# Designing a nanobody against the response regulator KdpE

The target is the DNA-binding response regulator KdpE from Enterobacteriaceae, possibly just one domain of it.

Target sequence: MINVLIIEDEHAIRRFLRTALEADGMRVFEAETLQRGLIEAATRKPDLAILDLGLPDGDGIDFIRDLRQWSQMPIIVLSARSEEHDKIAAWMRRR

Starting nanobody, numbered sequentially along the chain: DVQLQASGGGSVQAGGSLRLSCVASQNISRMIILGWYRQVPGSQRERVALIMDGATYYAGSVEGRFTISRDNAKNSIYLQMNNLKPEDSAVYYCRALGLGDYWGQGTQVTVSS

In silico complex, binder last:
Amino acid sequence: MINVLIIEDEHAIRRFLRTALEADGMRVFEAETLQRGLIEAATRKPDLAILDLGLPDGDGIDFIRDLRQWSQMPIIVLSARSEEHDKIAAWMRRR
Amino acid sequence: DVQLQASGGGSVQAGGSLRLSCVASQNISRMIILGWYRQVPGSQRERVALIMDGATYYAGSVEGRFTISRDNAKNSIYLQMNNLKPEDSAVYYCRALGLGDYWGQGTQVTVSS
Repeated sequence: MINVLIIEDEHAIRRFLRTALEADGMRVFEAETLQRGLIEAATRKPDLAILDLGLPDGDGIDFIRDLRQWSQMPIIVLSARSEEHDKIAAWMRRR
Repeated sequence: DVQLQASGGGSVQAGGSLRLSCVASQNISRMIILGWYRQVPGSQRERVALIMDGATYYAGSVEGRFTISRDNAKNSIYLQMNNLKPEDSAVYYCRALGLGDYWGQGTQVTVSS
């Protein structure tokens, strides 16, 4: 069973993603802040994280750096702006 | 709204190969899930293969025989199917999940014994 962590503060986006992922037989965990997201990543050890960069409690880049100190778990960056997404994706590939 | 067009299906003898293609009308580089699913009439749709970021996942029944891939420059998703078996016969659907959930209309694969 694939376990997914959604790190997103907007209820509508979390509900949409949870519904779509659970319909595909995945188990979903949610976090509304970067800090909660780091805790859930460490305790639940999901197979994948979906990370919204627009969270209120910090910079998503710092979350990625903190996670990469101890995990190589895939992270999909969720952004409405494709240029920002592409820059972040390229940055992560250089790591 | 993203349109997905699947193609590449057909009839093949057991042991043969087919390559499915799925072309998206818009950029797929930001999608959470790119995948292939299949359905036999009267059964539930079965997940065959996924790409999630750089990781791939396969159903146990196809692992080692099928390969999912993507070409972001062509907005395309592929499924290479080798060593095909009659039980692989189905309609195959591609999927792209992002901030919307988009499905192709399907392509028929028929494997004769």

All structures and binding changes here are computed predictions, not measurements.

## Step 1

The binder's I32 (CDR1) rests against the target's L17, I50 and I76, and its M52 (CDR2) against I2, M26 and L48. Does I32→Y + M52→R weaken binding?

Prediction: Yes, severely. The variant has no reliable placement on the target. A bulky ring and a positive charge probably suit this hydrophobic surface poorly, though either alone might be responsible.

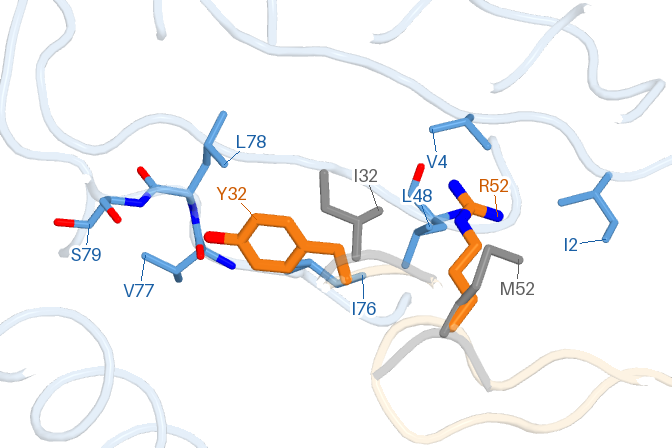
I32→Y + M52→R overlaid on the earlier pose near target I2, L48 and I76, with old side chains gray, new ones orange and target residues blue. In every panel, a dashed line is a polar contact in that particular model; some don't hold up in repeat predictions, and the text doesn't count them.

## Step 2

In CDR1, R30 hydrogen-bonds to the backbone of target S79 and touches A80, S82 and H85. In CDR2, Y57 meets target I2. Does the R30→L + Y57→W variant bind less well than the working design?

Prediction: Yes, far less well. No dependable pose emerges. Leucine may be too greasy for its partly polar surroundings, or tryptophan too large.

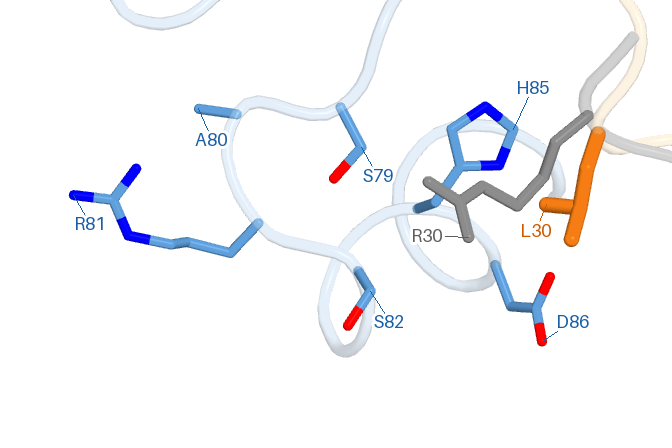
R30→L beside target S79, S82 and H85.

## Step 3

The binder's R30 still lies along the target's S79 and H85, and its Y57 against I2. Up, down or flat: how does R30→N + Y57→R affect binding?

Prediction: Up, and this becomes the working design. N30 keeps only the contact with target H85, while R57 forms a salt bridge with target D47. The binder's R47 adds packing against target D24, and M52 leaves target M26. The new charge pair may help, and the hydrogen bond to S79 appears dispensable.

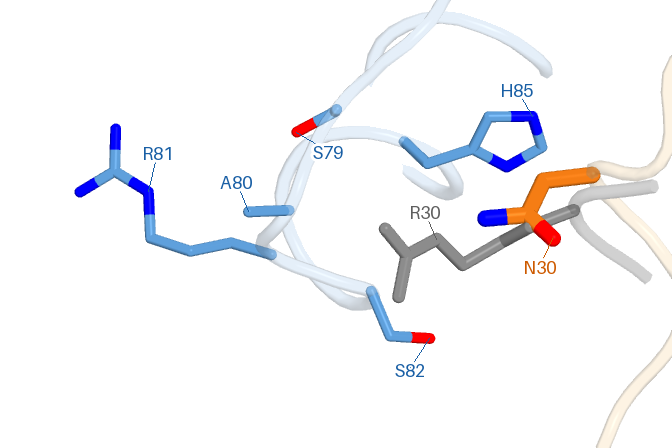
R30→N beside target S79, S82 and H85.

## Step 4

Two binder arginines form salt bridges, R57 with target D47 and R95 (CDR3) with target D24. Is the binder improved by R57→H + R95→V?

Prediction: It appears not; binding worsens sharply, and the pose becomes uncertain. Valine is uncharged and histidine mostly so, which likely leaves both aspartates without these partners.

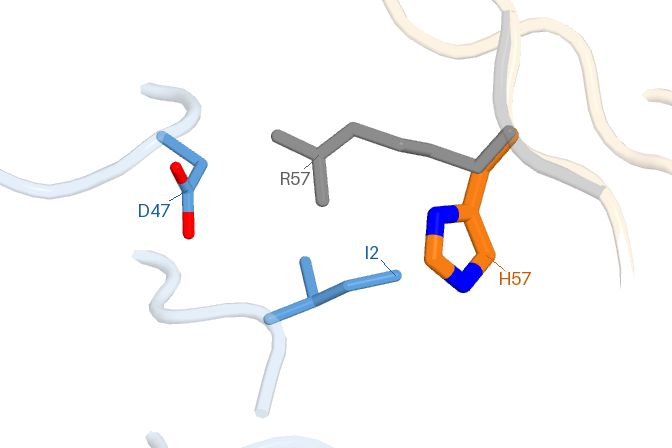
R57→H overlaid on the earlier pose, near target I2 and D47.

## Step 5

In CDR3, G98 grazes the target's helical F16 and L17, and L99 sits on the strand residue L78. Does G98→S + L99→I weaken binding?

Prediction: Yes, it does. S98 and I99 keep the same partners, so the contacts do not explain the decline. Losing glycine's flexibility or branching the side chain nearer the backbone could strain the loop.

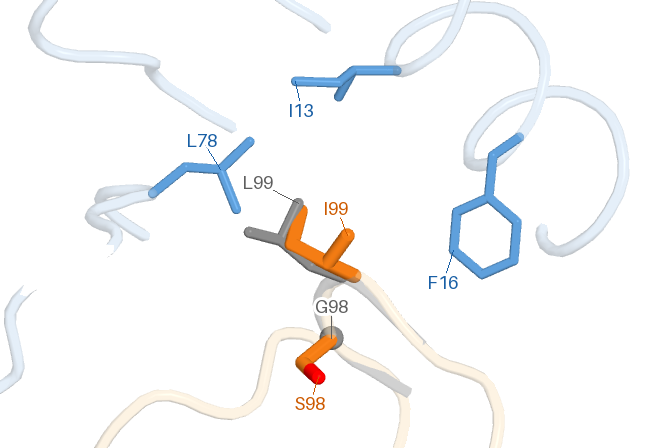
G98→S + L99→I with target I13, F16 and L78.

## Step 6

S29 (CDR1) brushes target H85 and D86, while L97 (CDR3) lies on the target helix at F16, A20 and L21. Does the S29→H + L97→F variant bind less well than the working design?

Prediction: Yes, less well. H29 makes no lasting contact. F97 keeps leucine's partners and adds target L17, but the binder's I32 loses that same residue. The ring may be crowding out a useful neighbor.

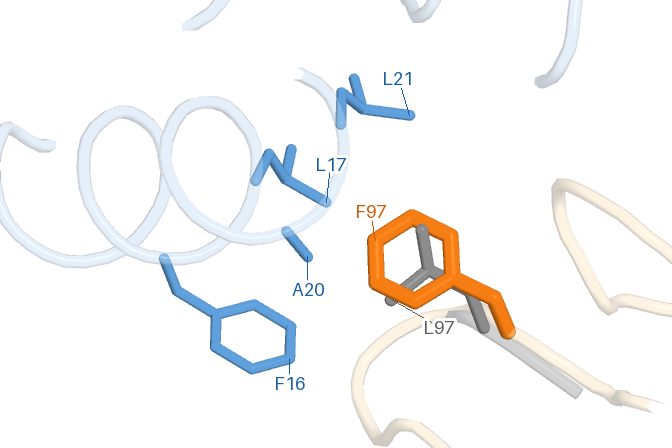
L97→F against target F16, L17, A20 and L21.

## Step 7

M31 (CDR1) only skims target I76, whereas R95 pairs with target D24. Up, down or flat: how does M31→V + R95→E affect binding?

Prediction: Down, a long way, with no credible pose. The likelier cause is the glutamate, which would turn attraction to D24 into repulsion.

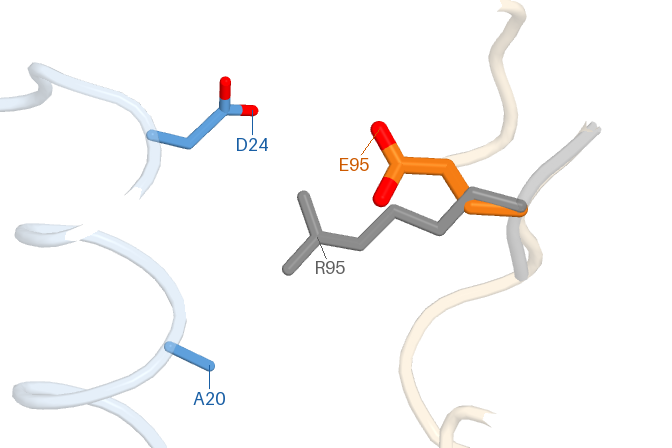
R95→E overlaid on the earlier pose, near target A20 and D24.

## Step 8

D53 (CDR2) leans on target P74 and I76, and R95 bridges to target D24. Is the binder improved by D53→L + R95→K?

Prediction: It appears not; binding is much worse and the placement unreliable. Lysine keeps the charge but lacks arginine's reach and its forked hydrogen-bonding tip, which D24 may need. Leucine at 53 could also be at fault.

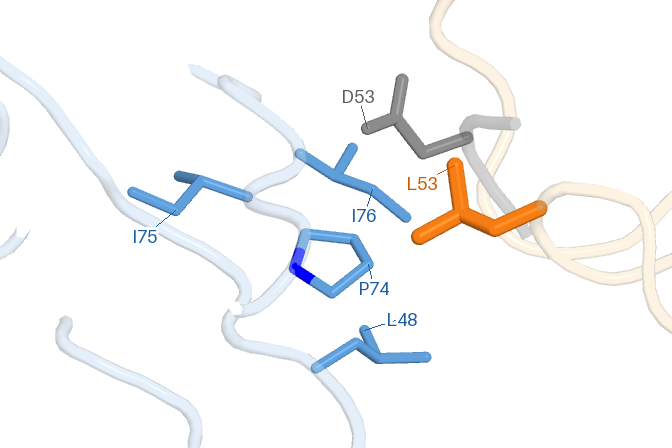
D53→L beside target L48, P74 and I76.

## Step 9

In CDR1, N30 touches target H85 and I33 touches target M26. Does N30→D + I33→D weaken binding?

Prediction: Yes, greatly. No convincing complex forms. Aspartate at 33 would press a charge against hydrophobic M26, and both new acids would lie near acidic target residues, D24 and D86.

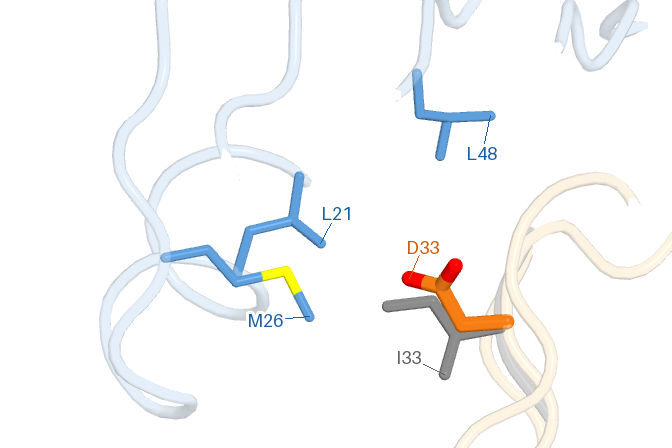
I33→D overlaid on the earlier pose, near target L21, M26 and L48.

## Step 10

The binder's D53 contacts target P74 and I76, and its L97 covers F16, A20 and L21. Does the D53→S + L97→V variant bind less well than the working design?

Prediction: Yes, far less well, and its position is unresolved. Valine is probably too short to span the helix face, though the serine's share is unknown.

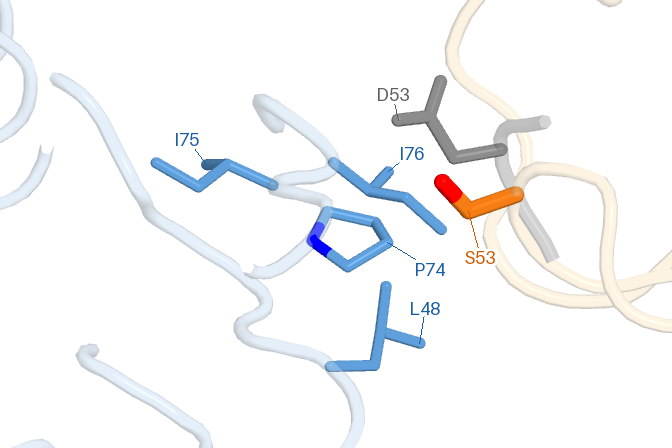
D53→S beside target L48, P74 and I76.

## Step 11

The binder's N30 sits against target H85, and its R95 is paired with target D24. Up, down or flat: how does N30→L + R95→V affect binding?

Prediction: Down, steeply, without a trustworthy pose. Every variant lacking R95 has fared this way, suggesting that its salt bridge matters, although each also carries another replacement.

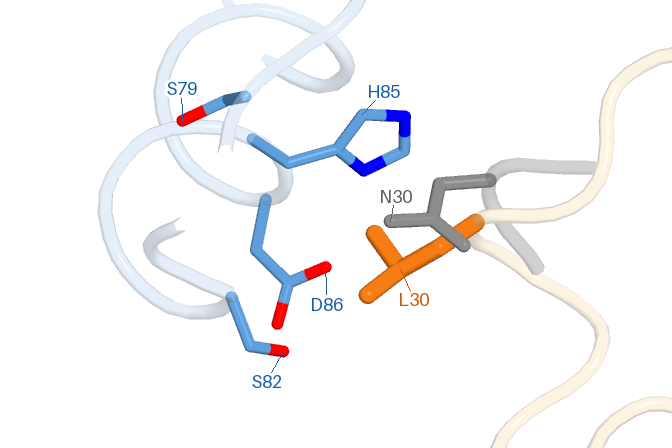
N30→L overlaid on the earlier pose, near target S79, S82, H85 and D86.

## Step 12

N30 meets target H85, while the binder's I32 nestles among target L17, I50, I76 and L78. Is the binder improved by N30→R + I32→T?

Prediction: It appears not; binding falls heavily and no firm pose is found. The starting design accommodates arginine at 30, so suspicion falls on threonine, a smaller, polar residue in a hydrophobic hollow.

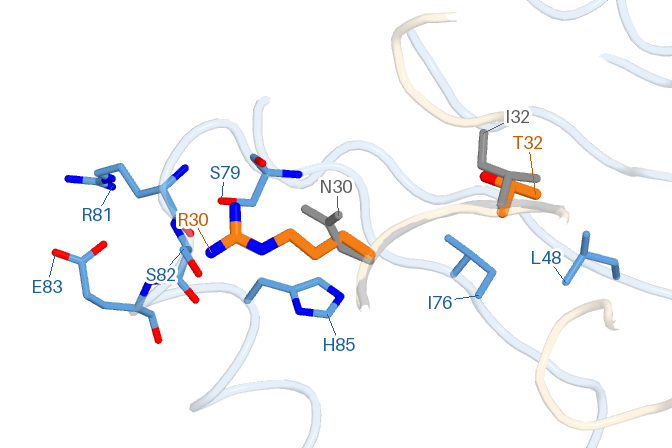
N30→R + I32→T overlaid on the earlier pose, near target L48, I76, S79 and H85.

## Step 13

The binder's I33 rests on target M26, and its D53 on target P74 and I76. Does I33→L + D53→G weaken binding?

Prediction: No, it strengthens it, and the variant becomes the working design. L33 only grazes target D24 and M26, and G53 lies lightly by L48, P74 and I76. The binder's M52 shifts from target I2 back to M26, and R57 gives up its bridge to D47, now resting on I2.

The contacts alone do not explain the gain. Removing a charge from beside nonpolar residues may let CDR2 settle better, but neither replacement is tested separately.

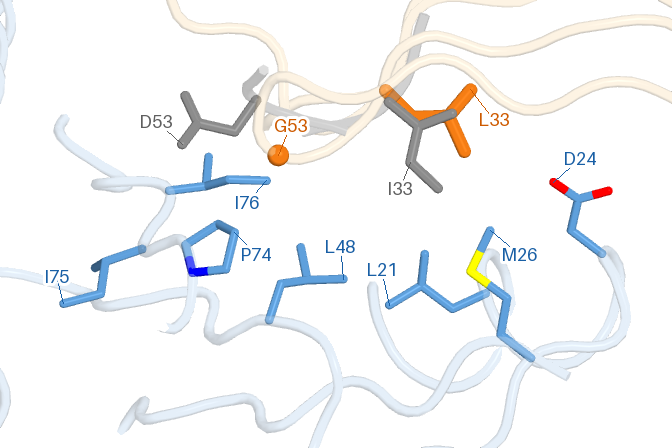
I33→L + D53→G with target D24, M26, L48, P74 and I76.

## Step 14

L50 (CDR2) brushes target I2 and M26, and L99 sits on target L78. Does the L50→V + L99→F variant bind less well than the working design?

Prediction: Yes, less well. V50 loses steady contact, while F99 extends from L78 to target S79 and A80. The wider reach may not make up for a gap left by the shorter valine, or the ring itself may fit awkwardly.

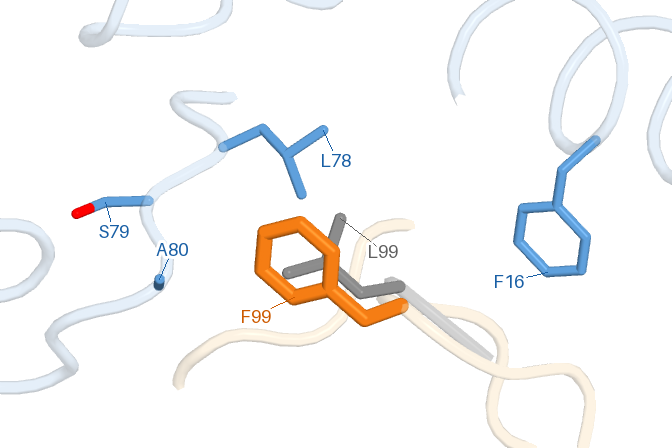
L99→F with target F16, L78, S79 and A80.

## Step 15

The binder's I32 occupies the hollow formed by target L17, I50, I76 and L78, and its L33 skims D24 and M26. Up, down or flat: how does I32→Y + L33→R affect binding?

Prediction: Down, drastically, with no settled pose. As in step 1, tyrosine may overfill the hollow. Arginine could reach toward D24 but would also bring charge beside M26.

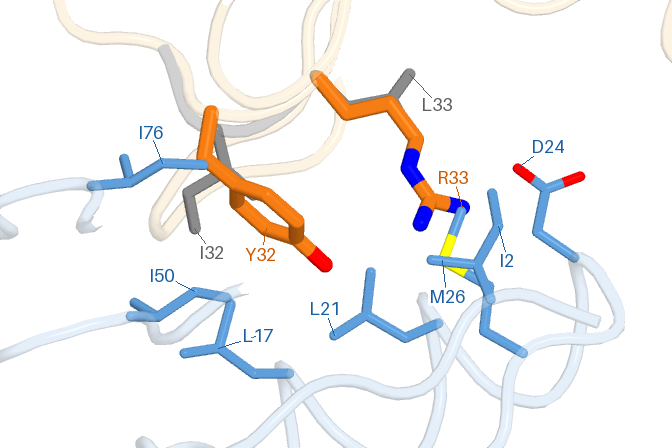
I32→Y + L33→R overlaid on the earlier pose, near target L17, D24, M26, I50 and I76.

## Step 16

The binder's R57 lies against target I2, and its L99 against target L78. Is the binder improved by R57→F + L99→I?

Prediction: It appears not; binding worsens. F57 keeps the I2 contact, but I99 only brushes F16 and L78, and the binder's R47 stops packing on target D24. Both variants with I99 lose ground, hinting that its shape fits less well than leucine's.

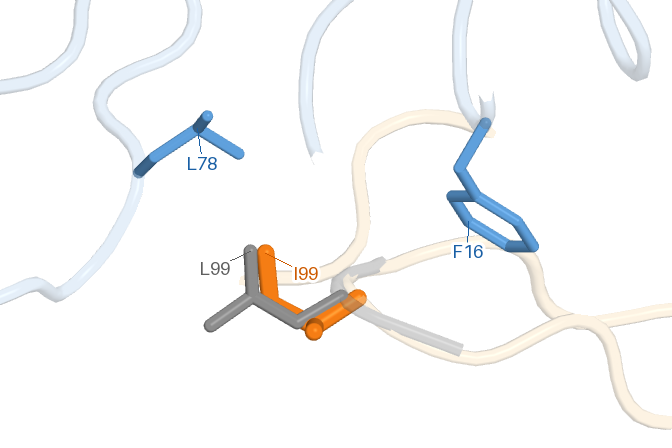
L99→I beside target F16 and L78.

## Step 17

The binder's M31 makes slight contact with target I76, and its L99 rests on target L78. Does M31→I + L99→R weaken binding?

Prediction: No, binding looks about the same, and the working design stays. I31 still skims I76. R99 trades the L78 contact for a hydrogen bond to the backbone of target S79, while N30 moves from target H85 to L78. These exchanges may roughly cancel.

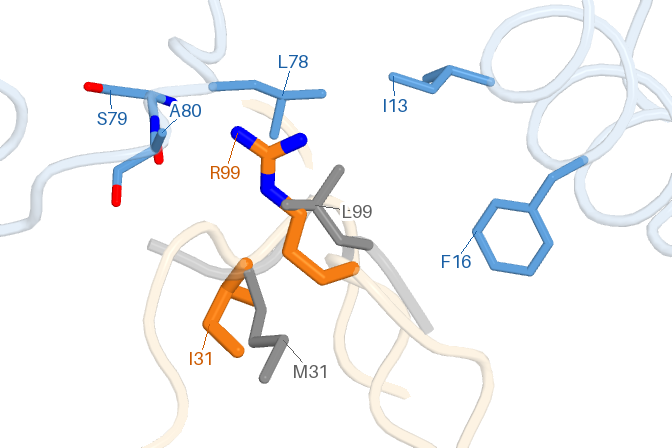
M31→I + L99→R with target F16, L78, S79 and A80.

## Step 18

In CDR3, L97 covers target F16, A20 and L21, and D101 also touches F16. Does the L97→I + D101→G variant bind less well than the working design?

Prediction: Yes, much less well, and the pose is in doubt. Like valine, isoleucine branches close to the backbone and may meet the helix poorly. Glycine would also remove a side chain from F16 and could loosen the loop.

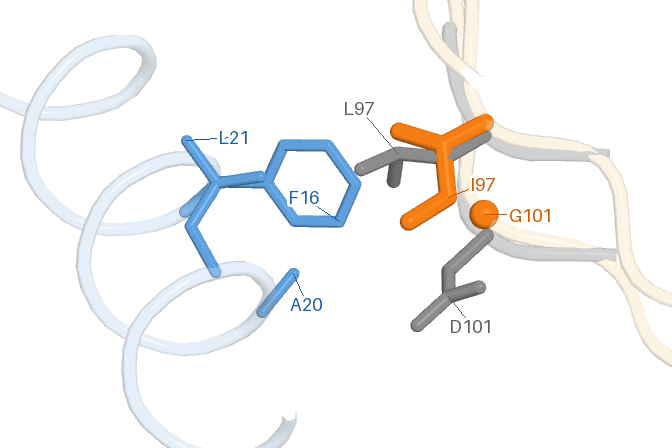
L97→I + D101→G overlaid on the earlier pose, near target F16, A20 and L21.

## Step 19

The binder's L50 lightly meets target I2 and M26, and its D101 lies against target F16. Up, down or flat: how does L50→I + D101→T affect binding?

Prediction: Down, by a wide margin. I50 grazes target I2, D24 and M26, T101 keeps only faint contact with F16, and the binder's R47 loses its packing on D24. Disturbance around F16 and D24 may contribute, but these modest shifts do not fully explain so large a drop.

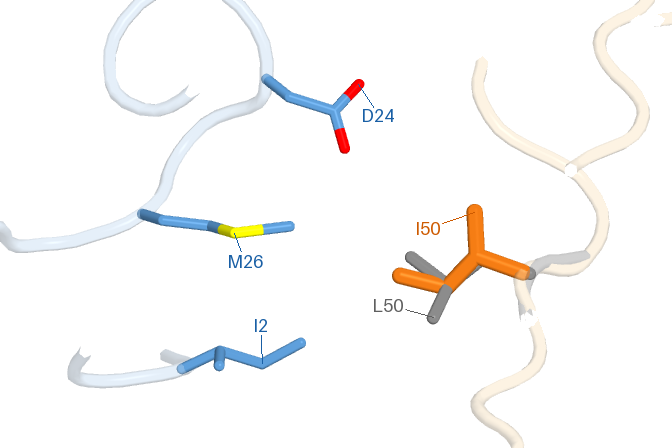
L50→I beside target I2, D24 and M26.

## The final design

The best design comes from step 13 and carries R30→N + I33→L + D53→G + Y57→R. It has a confidently modelled interface and is predicted to bind far better than the start.

Final sequence: DVQLQASGGGSVQAGGSLRLSCVASQNISNMILLGWYRQVPGSQRERVALIMGGATRYAGSVEGRFTISRDNAKNSIYLQMNNLKPEDSAVYYCRALGLGDYWGQGTQVTVSS

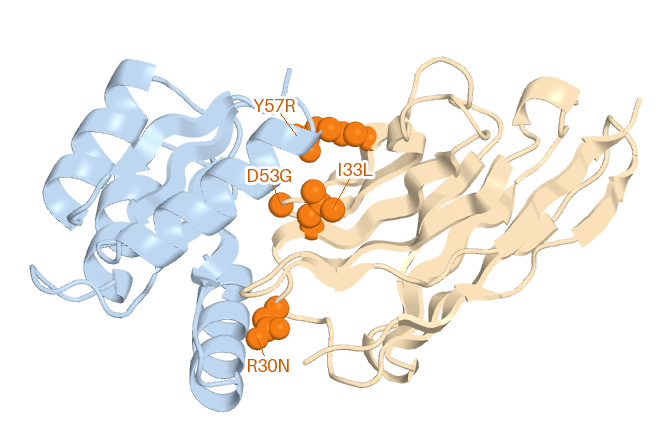
The final complex, with the target pale blue, the binder pale orange and side chains that differ from the start as orange spheres.

## What the target favors

Because replacements come in pairs, preferences at single positions are inferences. The predictions favor medium-sized nonpolar side chains over the target's hydrophobic face: I32 among L17, I50, I76 and L78, M52 on M26 and L48, and L97 on F16, A20 and L21. They also favor surrounding target D24 with binder R95 and the framework residues Y37 and R47, which supply salt bridges and hydrogen bonds, and keeping D101 against target F16.

Around this core, the favored binder has polar N30 by target H85, leucine at 33 and 50, glycine at 53, and arginine at 57, whose salt bridge seems optional. Position 99 accepts leucine on target L78 or arginine reaching the S79 backbone.

The predictions argue against rings or polar groups at binder position 32, charges at 33 or 52, and any of the tested substitutes for R95, even lysine. Variants that swap leucine at 50, 97 or 99 for isoleucine, valine or phenylalanine all fare worse, so side-chain shape appears to matter as much as hydrophobicity.